User: The target is the toxin RelE3, with this sequence: MYRIVLTKRAEKSFTALPEDIQSRCGDILDELQYSFAPIRLDIIKLKGHTDTYRIRLGDWRIIYNVDKKNKLIIVYDILPRKTAYRGLKR

The starting nanobody, numbered sequentially along its chain, is: QVQLQESGGGLVQPGGSLRLSCAASGFTFSDTNSYWVRQAPEKGLEWVSTIMSDDGETYYKESVKGRFTVSRDNAKNTLYLQMNSLKPEDAAQYYCATFVPVTGDLRVFYRGQGTQVTVSS

Folding the sequences together gives this model.
């Protein structure tokens, strides 16, 4: 099983989500403990970033990294679609 | 070892009340935001309420506003959810959850084992 870890920024983003998105995000975090890339989720591996993934959730994106060695999933942020890749463009 | 243990669930009639408790240990409870979430059979996890560690501000899912009250007692390391005017749609396994700081900017997600709320009609 994976432990779910959030940055401080990601937790702040989570608490500010619309209630329906917050509920769906919580369900995703719970599911990620069992599978880092569940087939039923709309997931893309981000090019140019080691083991970094994006989940599409309506008009929102969850950006996370998978550390398979330590069994960690690190959620960097939860962003609106238009801004989801600004911090990761390198 | 971080532990979260919910209690106080049970069977109530529509319109009834329950008070859920969540006992926390193994971390600095007063430094964490606390969440109540619930899950009905064959449904996804649903956020219910939040209480913030820094200012004590509370937030509620729209369908429970005015009926549910979240509170916490930092001296007892305990989170509470007072549930009034219960409806059949409130029936679920209720969990407390938190993000526990570990290093710098990171926090680990923890969720308890849950307590069952059943509303008979």
């Amino acid at each position: 099983m994976y432990r779910i870890v959030l940055t401080k920024r990601a937790e702040k983003s989570f608490t500010a989500l619309p209630e329906d998105i917050q509920s769906r995000c919580g369900d995703i975090l719970d599911e990620l403990q069992y599978s880092f890339a569940p087939i039923r989720l709309d997931i893309i591996k981000l090019k140019g970033h080691t083991d970094t993934y994006r989940i599409r959730l309506g008009d929102w994106r969850i950006i996370y990294n998978v550390d398979k060695k330590n069994k960690l999933i690190i959620v960097y942020d939860i962003l609106p679609r238009k801004t989801a890749y600004r911090g990761l463009k390198r | 070892q971080v532990q979260l243990q919910e209690s106080g669930g049970g069977l109530v009639q529509p319109g009834g009340s329950l008070r859920l408790s969540c006992a926390a240990s193994g971390f600095t409870f007063s430094d964490t935001n606390s969440y109540w979430v619930r899950q009905a059979p064959e449904k996804g996890l649903e956020w219910v309420s939040t209480i913030m560690s820094d200012d004590g501000e509370t937030y509620y899912k729209e369908s429970v506003k005015g009926r549910f009250t979240v509170s916490r007692d930092n001296a007892k390391n305990t989170l509470y959810l007072q549930m009034n005017s219960l409806k059949p749609e409130d029936a679920a396994q209720y969990y407390c959850a938190t993000f526990v700081p570990v290093t710098g900017d990171l926090r680990v997600f923890y969720r308890g084992q849950g307590t069952q709320v059943t509303v008979s009609s």

Advisor: All structures and effects on binding here are computed estimates, with no experimental test behind them.

User: What does the swap Leu106Met do in the binder's CDR3?

Advisor: It is predicted to be tolerated, with no real gain. Leucine rests against target Val5 and Thr7, and methionine keeps both while also reaching target Ile74. The extra reach apparently adds little, so the starting design remains the reference.

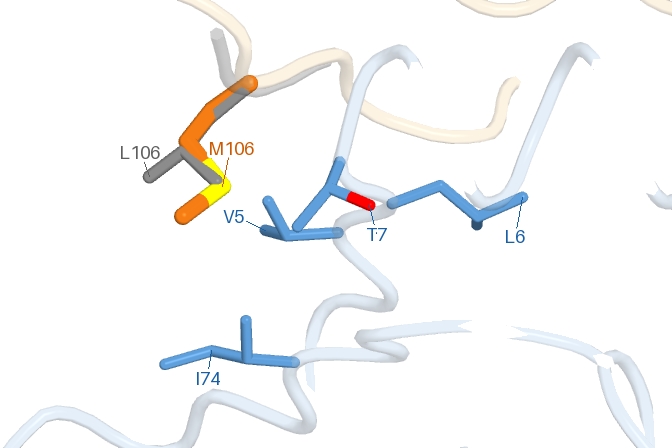
Leu106Met beside target Val5, Leu6, Thr7 and Ile74, with the old side chain gray, the new one orange and target residues blue. These views use one predicted model apiece and draw its polar contacts as dashes; the description keeps to bonds found in a majority of the models.

User: What about Asn33Lys + Phe99Tyr, in CDR1 and CDR3?

Advisor: The calculation strongly disfavors the pair. In the reference, binder Asn33 hydrogen-bonds to target Glu11, and binder Phe99 nestles among target Leu6, Glu11, Phe14 and Leu29. The variant cannot be placed reliably on the target, so this round cannot apportion blame. Neither swap is kept.

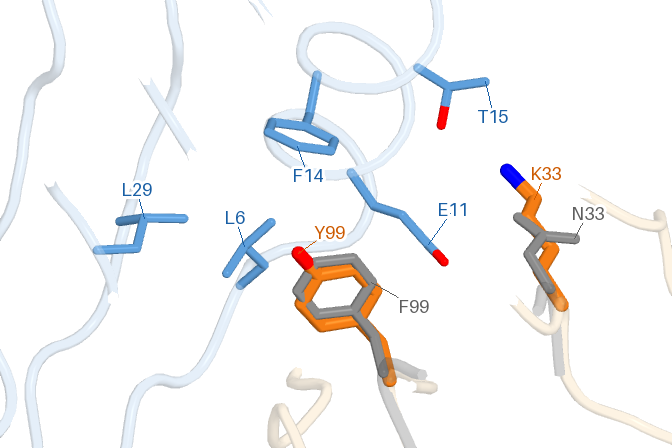
Asn33Lys + Phe99Tyr with target Leu6, Glu11, Phe14, Thr15 and Leu29.

User: How does Phe109Val fare in CDR3?

Advisor: The modelled interface is about as good as before. Like phenylalanine, valine lies against target Ile4 and shares a backbone hydrogen bond with it. Binder Phe99 loses touch with target Leu29, and binder Tyr110 loses its hydrogen bond to target Arg3, at little apparent cost. The reference stands.

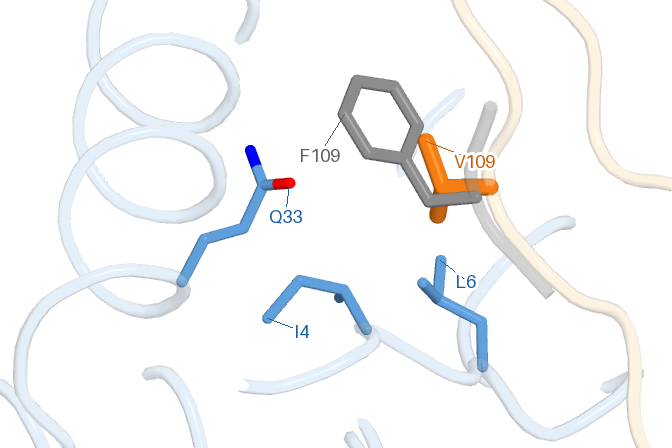
Phe109Val near target Ile4, Leu6 and Gln33.

User: And Asp105Tyr, in the same loop?

Advisor: In this design it is predicted to be severely damaging, and it is dropped. Aspartate leans on target Lys8, and their backbones share a hydrogen bond. With tyrosine, no dependable arrangement of the complex emerges. The contacts do not explain why, since tyrosine could in principle make the same backbone bond.

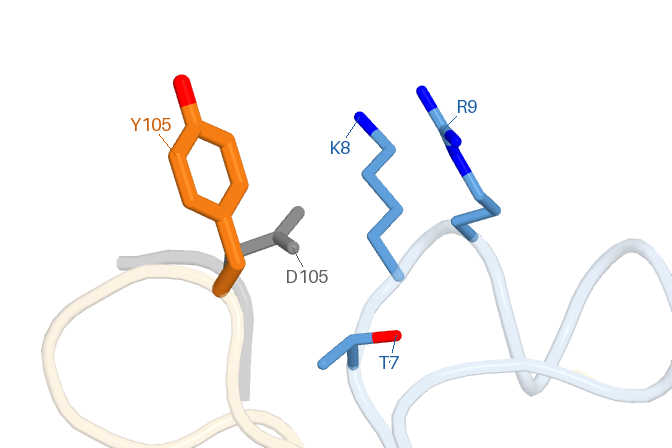
Asp105Tyr alongside target Thr7, Lys8 and Arg9.

User: What happens with Phe109Tyr?

Advisor: The modelled interface improves greatly, and this becomes the reference. Tyrosine preserves the packing and backbone bond with target Ile4 and adds a hydrogen bond to Asp30, on a target helix. Its hydroxyl is the only chemical difference, so the gain probably comes from letting one residue link the target's strand and helix.

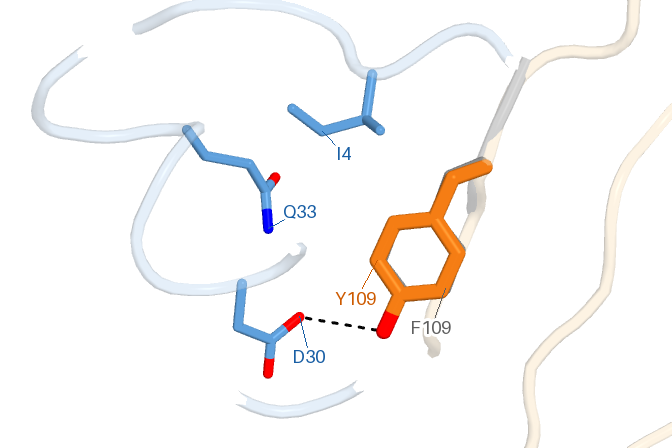
Phe109Tyr with target Ile4, Asp30 and Gln33.

User: What about its neighbor, Val108Glu?

Advisor: That is predicted to be advantageous and is carried forward. Valine simply sits against target Arg3. Glutamate retains that contact, forms a salt bridge with the arginine and extends to target Val5, so complementary charge is the likely benefit. Nearby, binder Tyr109 now meets target Leu29, while binder Leu106 slips off target Val5.

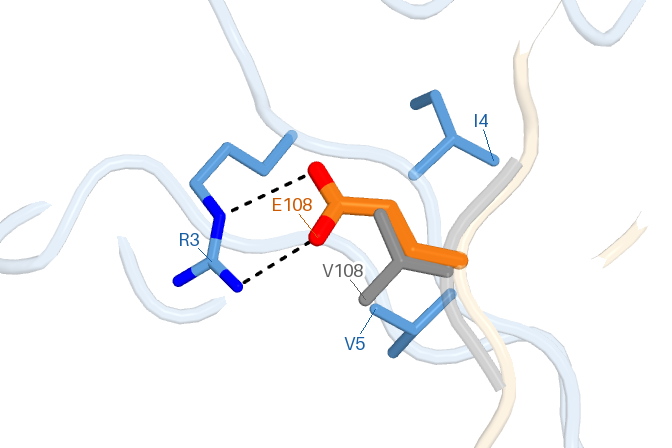
Val108Glu beside target Arg3, Ile4 and Val5.

User: What does Ser34Met do in CDR1?

Advisor: The calculation favors it, and it joins the reference. Neither serine nor methionine makes a lasting contact with the target, although binder Leu106 regains target Val5. An effect on the nanobody's own packing is possible, but the contacts leave the cause open.

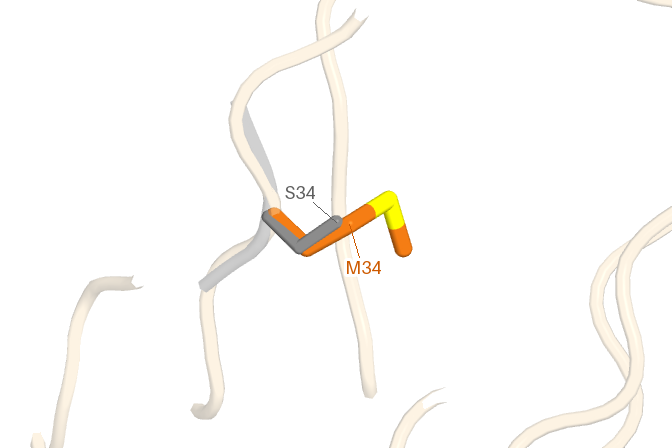
Ser34Met, with no target residue near enough to draw.

User: Back in CDR3, how does Arg107Ile turn out?

Advisor: The modelled interface deteriorates sharply, so arginine stays. Binder Arg107 pairs its backbone with target Leu6, lies along target Leu6 and Lys8, and forms a salt bridge with target Glu11. The isoleucine variant has no trustworthy placement. A short, branched, uncharged side chain cannot supply that salt bridge, which plausibly contributes.

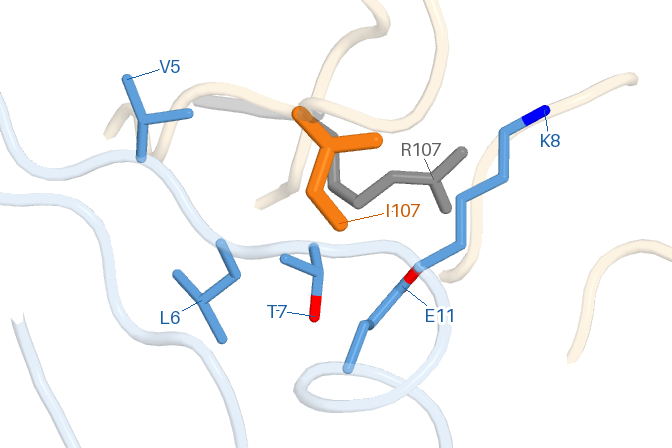
Arg107Ile with target Val5, Leu6, Thr7, Lys8 and Glu11.

User: And Thr50Trp, in CDR2?

Advisor: The calculation is indifferent to it. Threonine only grazes target Gln22, whereas tryptophan presses against target Thr15 and Gln22. Surrounding contacts shift both ways: for example, binder Trp47 gains target Gly26, but binder Tyr35 loses target Phe14 and binder Lys61 loses its salt bridge to target Glu19. The changes seem to cancel, and the reference keeps threonine.

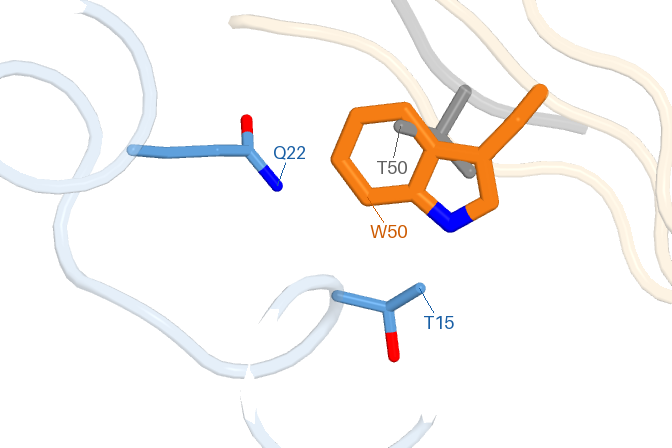
Thr50Trp next to target Thr15 and Gln22.

User: What comes of Val102Ile + Gly104Asp in CDR3?

Advisor: Together they are predicted to be advantageous, and both enter the reference. Neither original residue engages the target steadily. The larger isoleucine now reaches target Val5, while aspartate just brushes target Lys8. Added hydrophobic contact or a mild charge attraction could be responsible, and this round does not separate them.

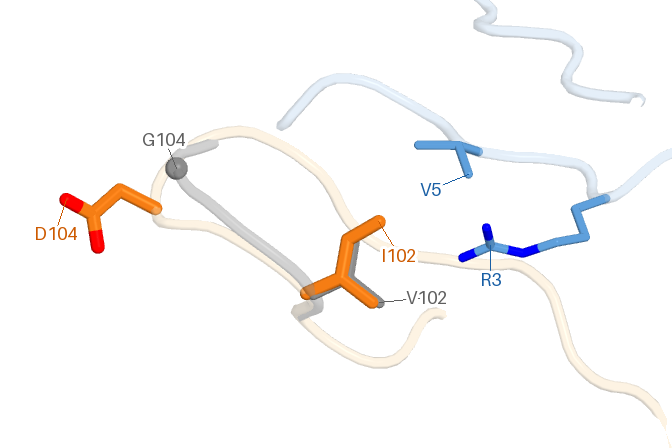
Val102Ile + Gly104Asp with target Arg3 and Val5.

User: What if Ile102Leu follows?

Advisor: It is predicted to be tolerated, without benefit. Both isomers touch target Val5, suggesting that the exact branching matters little here. Isoleucine is retained.

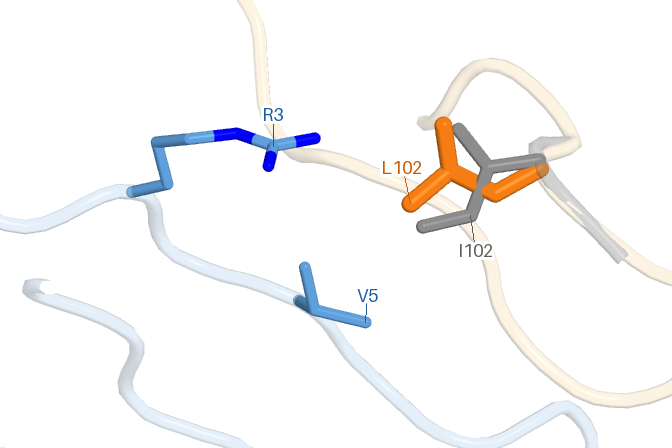
Ile102Leu near target Arg3 and Val5.

User: How about Phe99Arg?

Advisor: It is heavily disfavored by the calculation and is discarded. Phenylalanine fills a largely hydrophobic patch made of target Leu6, Phe14 and Leu29, with Glu11 alongside. With arginine, the position of the binder becomes uncertain. Placing a charge among those nonpolar groups probably costs more than any attraction to target Glu11 repays.

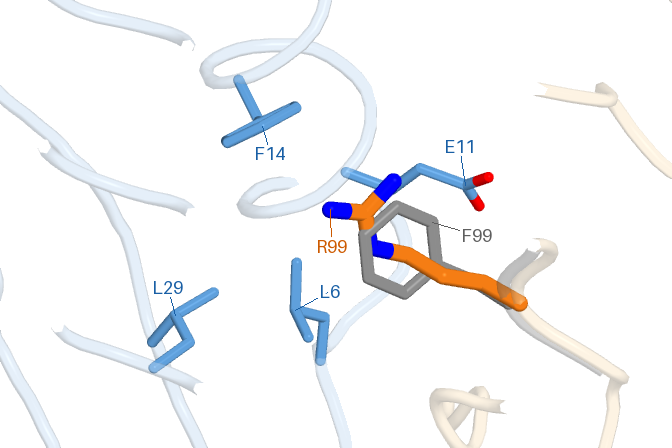
Phe99Arg among target Leu6, Glu11, Phe14 and Leu29.

User: And Phe99Tyr on its own?

Advisor: This too is predicted to be very damaging, so phenylalanine remains. Tyrosine still meets target Leu6, Glu11 and Phe14 but no longer Leu29. Binder Tyr109 also stops packing against target Asp30, though binder Trp47 gains a hydrogen bond to target Gln22. The patch likely has trouble accommodating a polar hydroxyl. That could account for the earlier Asn33Lys + Phe99Tyr result, though the lysine's own effect remains unknown.

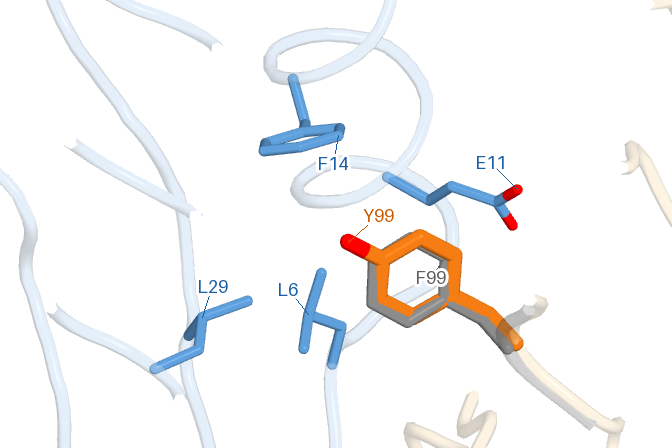
Phe99Tyr among target Leu6, Glu11, Phe14 and Leu29.

User: What does Thr32Val do in CDR1?

Advisor: The modelled interface holds level. Neither side chain has a persistent target partner, and a new contact between binder Trp47 and target Ser23 makes no evident difference. The reference is unchanged.

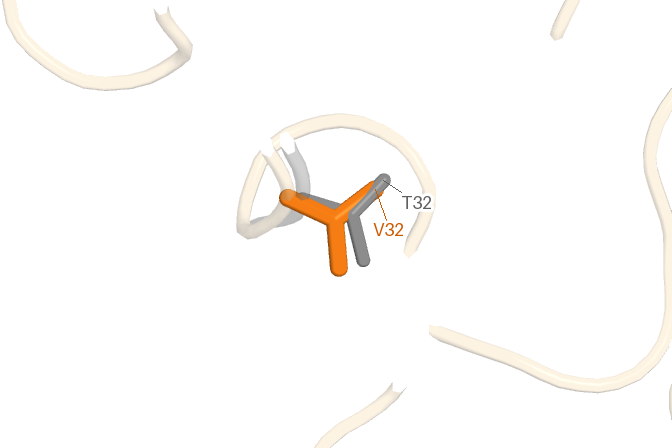
Thr32Val, with no target residue close enough to show.

User: What about Glu108Arg + Tyr109Phe?

Advisor: The modelled interface deteriorates, and the pair is set aside. Arginine still lies against target Arg3 and Val5, but the salt bridge gives way to neighboring positive charges. Phenylalanine keeps target Ile4 and Leu29 but loses both packing and hydrogen bonding with target Asp30. The earlier Phe109Tyr round suggests that the missing hydroxyl matters. Repulsion may add to the loss, but its share is not isolated.

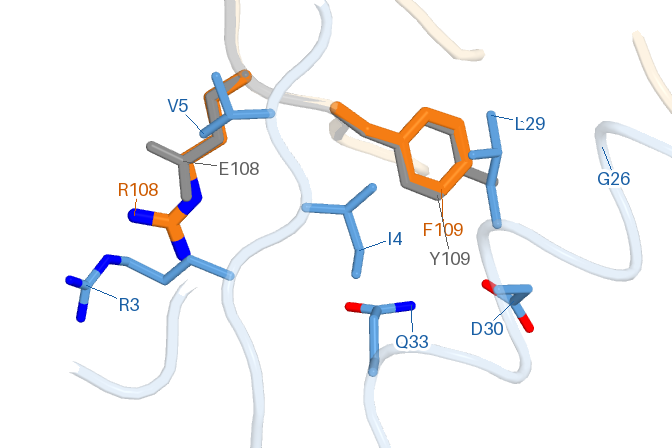
Glu108Arg + Tyr109Phe with target residues including Arg3, Ile4, Val5, Leu29 and Asp30.

User: How does Asp104Glu compare?

Advisor: It is neither favored nor disfavored by the calculation. Both acids make only glancing contact with target Lys8, so the added length seems to offer nothing. Aspartate stays.

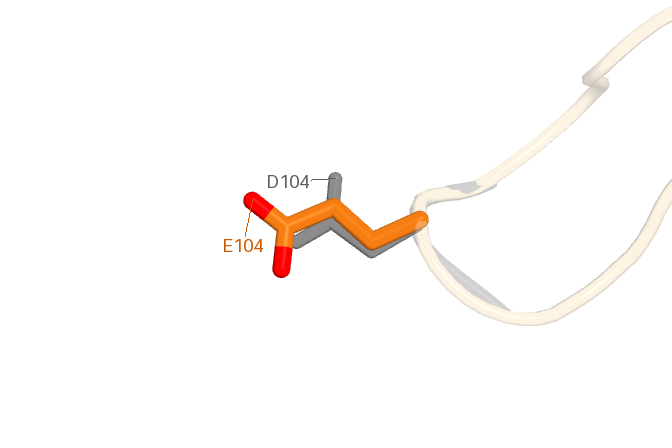
Asp104Glu, with no target residue within drawing range.

User: What does Asp105Tyr do on the current reference?

Advisor: Here it is predicted to be tolerated, though it brings no gain and is not adopted. Either residue makes the backbone hydrogen bond with target Lys8. The same swap is strongly disfavored in the starting design, so its effect depends on the surrounding sequence. Perhaps the swaps adopted since then hold the loop well enough to absorb it.

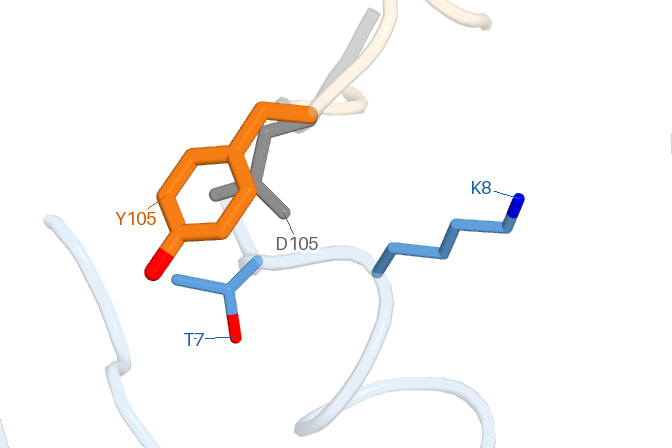
Asp105Tyr beside target Thr7 and Lys8.

User: Which design comes out best overall?

Advisor: The calculation favors Ser34Met + Val102Ile + Gly104Asp + Val108Glu + Phe109Tyr, which ranks far above the start and has a confidently modelled interface.

Its sequence is: QVQLQESGGGLVQPGGSLRLSCAASGFTFSDTNMYWVRQAPEKGLEWVSTIMSDDGETYYKESVKGRFTVSRDNAKNTLYLQMNSLKPEDAAQYYCATFVPITDDLREYYRGQGTQVTVSS

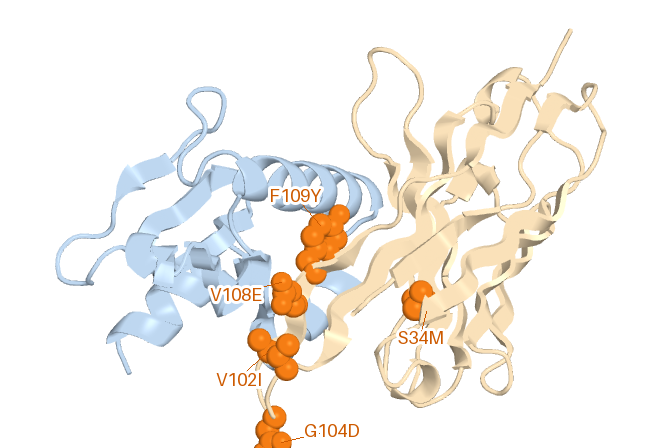
The whole final complex, with the target pale blue, the binder pale orange and side chains that differ from the start as orange spheres.

User: So what does this target want from a binder?

Advisor: The predictions favor a CDR3 that runs along the target's first strand, with binder residues 109, 107 and 105 making backbone hydrogen bonds to target Ile4, Leu6 and Lys8. On that frame they favor side chains matched to the target's charged groups: tyrosine at 109 for Asp30, glutamate at 108 for Arg3 and arginine at 107 for Glu11. Binder position 99 does best with phenylalanine against the target's hydrophobic patch.

Methionine at binder position 34 is also favored, apparently indirectly, as is the combination of isoleucine or leucine at 102 with an acid at 104. Binder Asn33, Tyr35, Leu45, Trp47, Lys61, Glu62 and Arg111 contact the target's helices, but none is varied alone, so their preferences are unknown.

The predictions argue against a charge or hydroxyl at binder position 99, isoleucine in place of arginine at 107, removal of the hydroxyl at 109 and, less certainly, a positive charge at 108. Extra contact alone, as with methionine at 106 or tryptophan at 50, is not enough to improve predicted binding.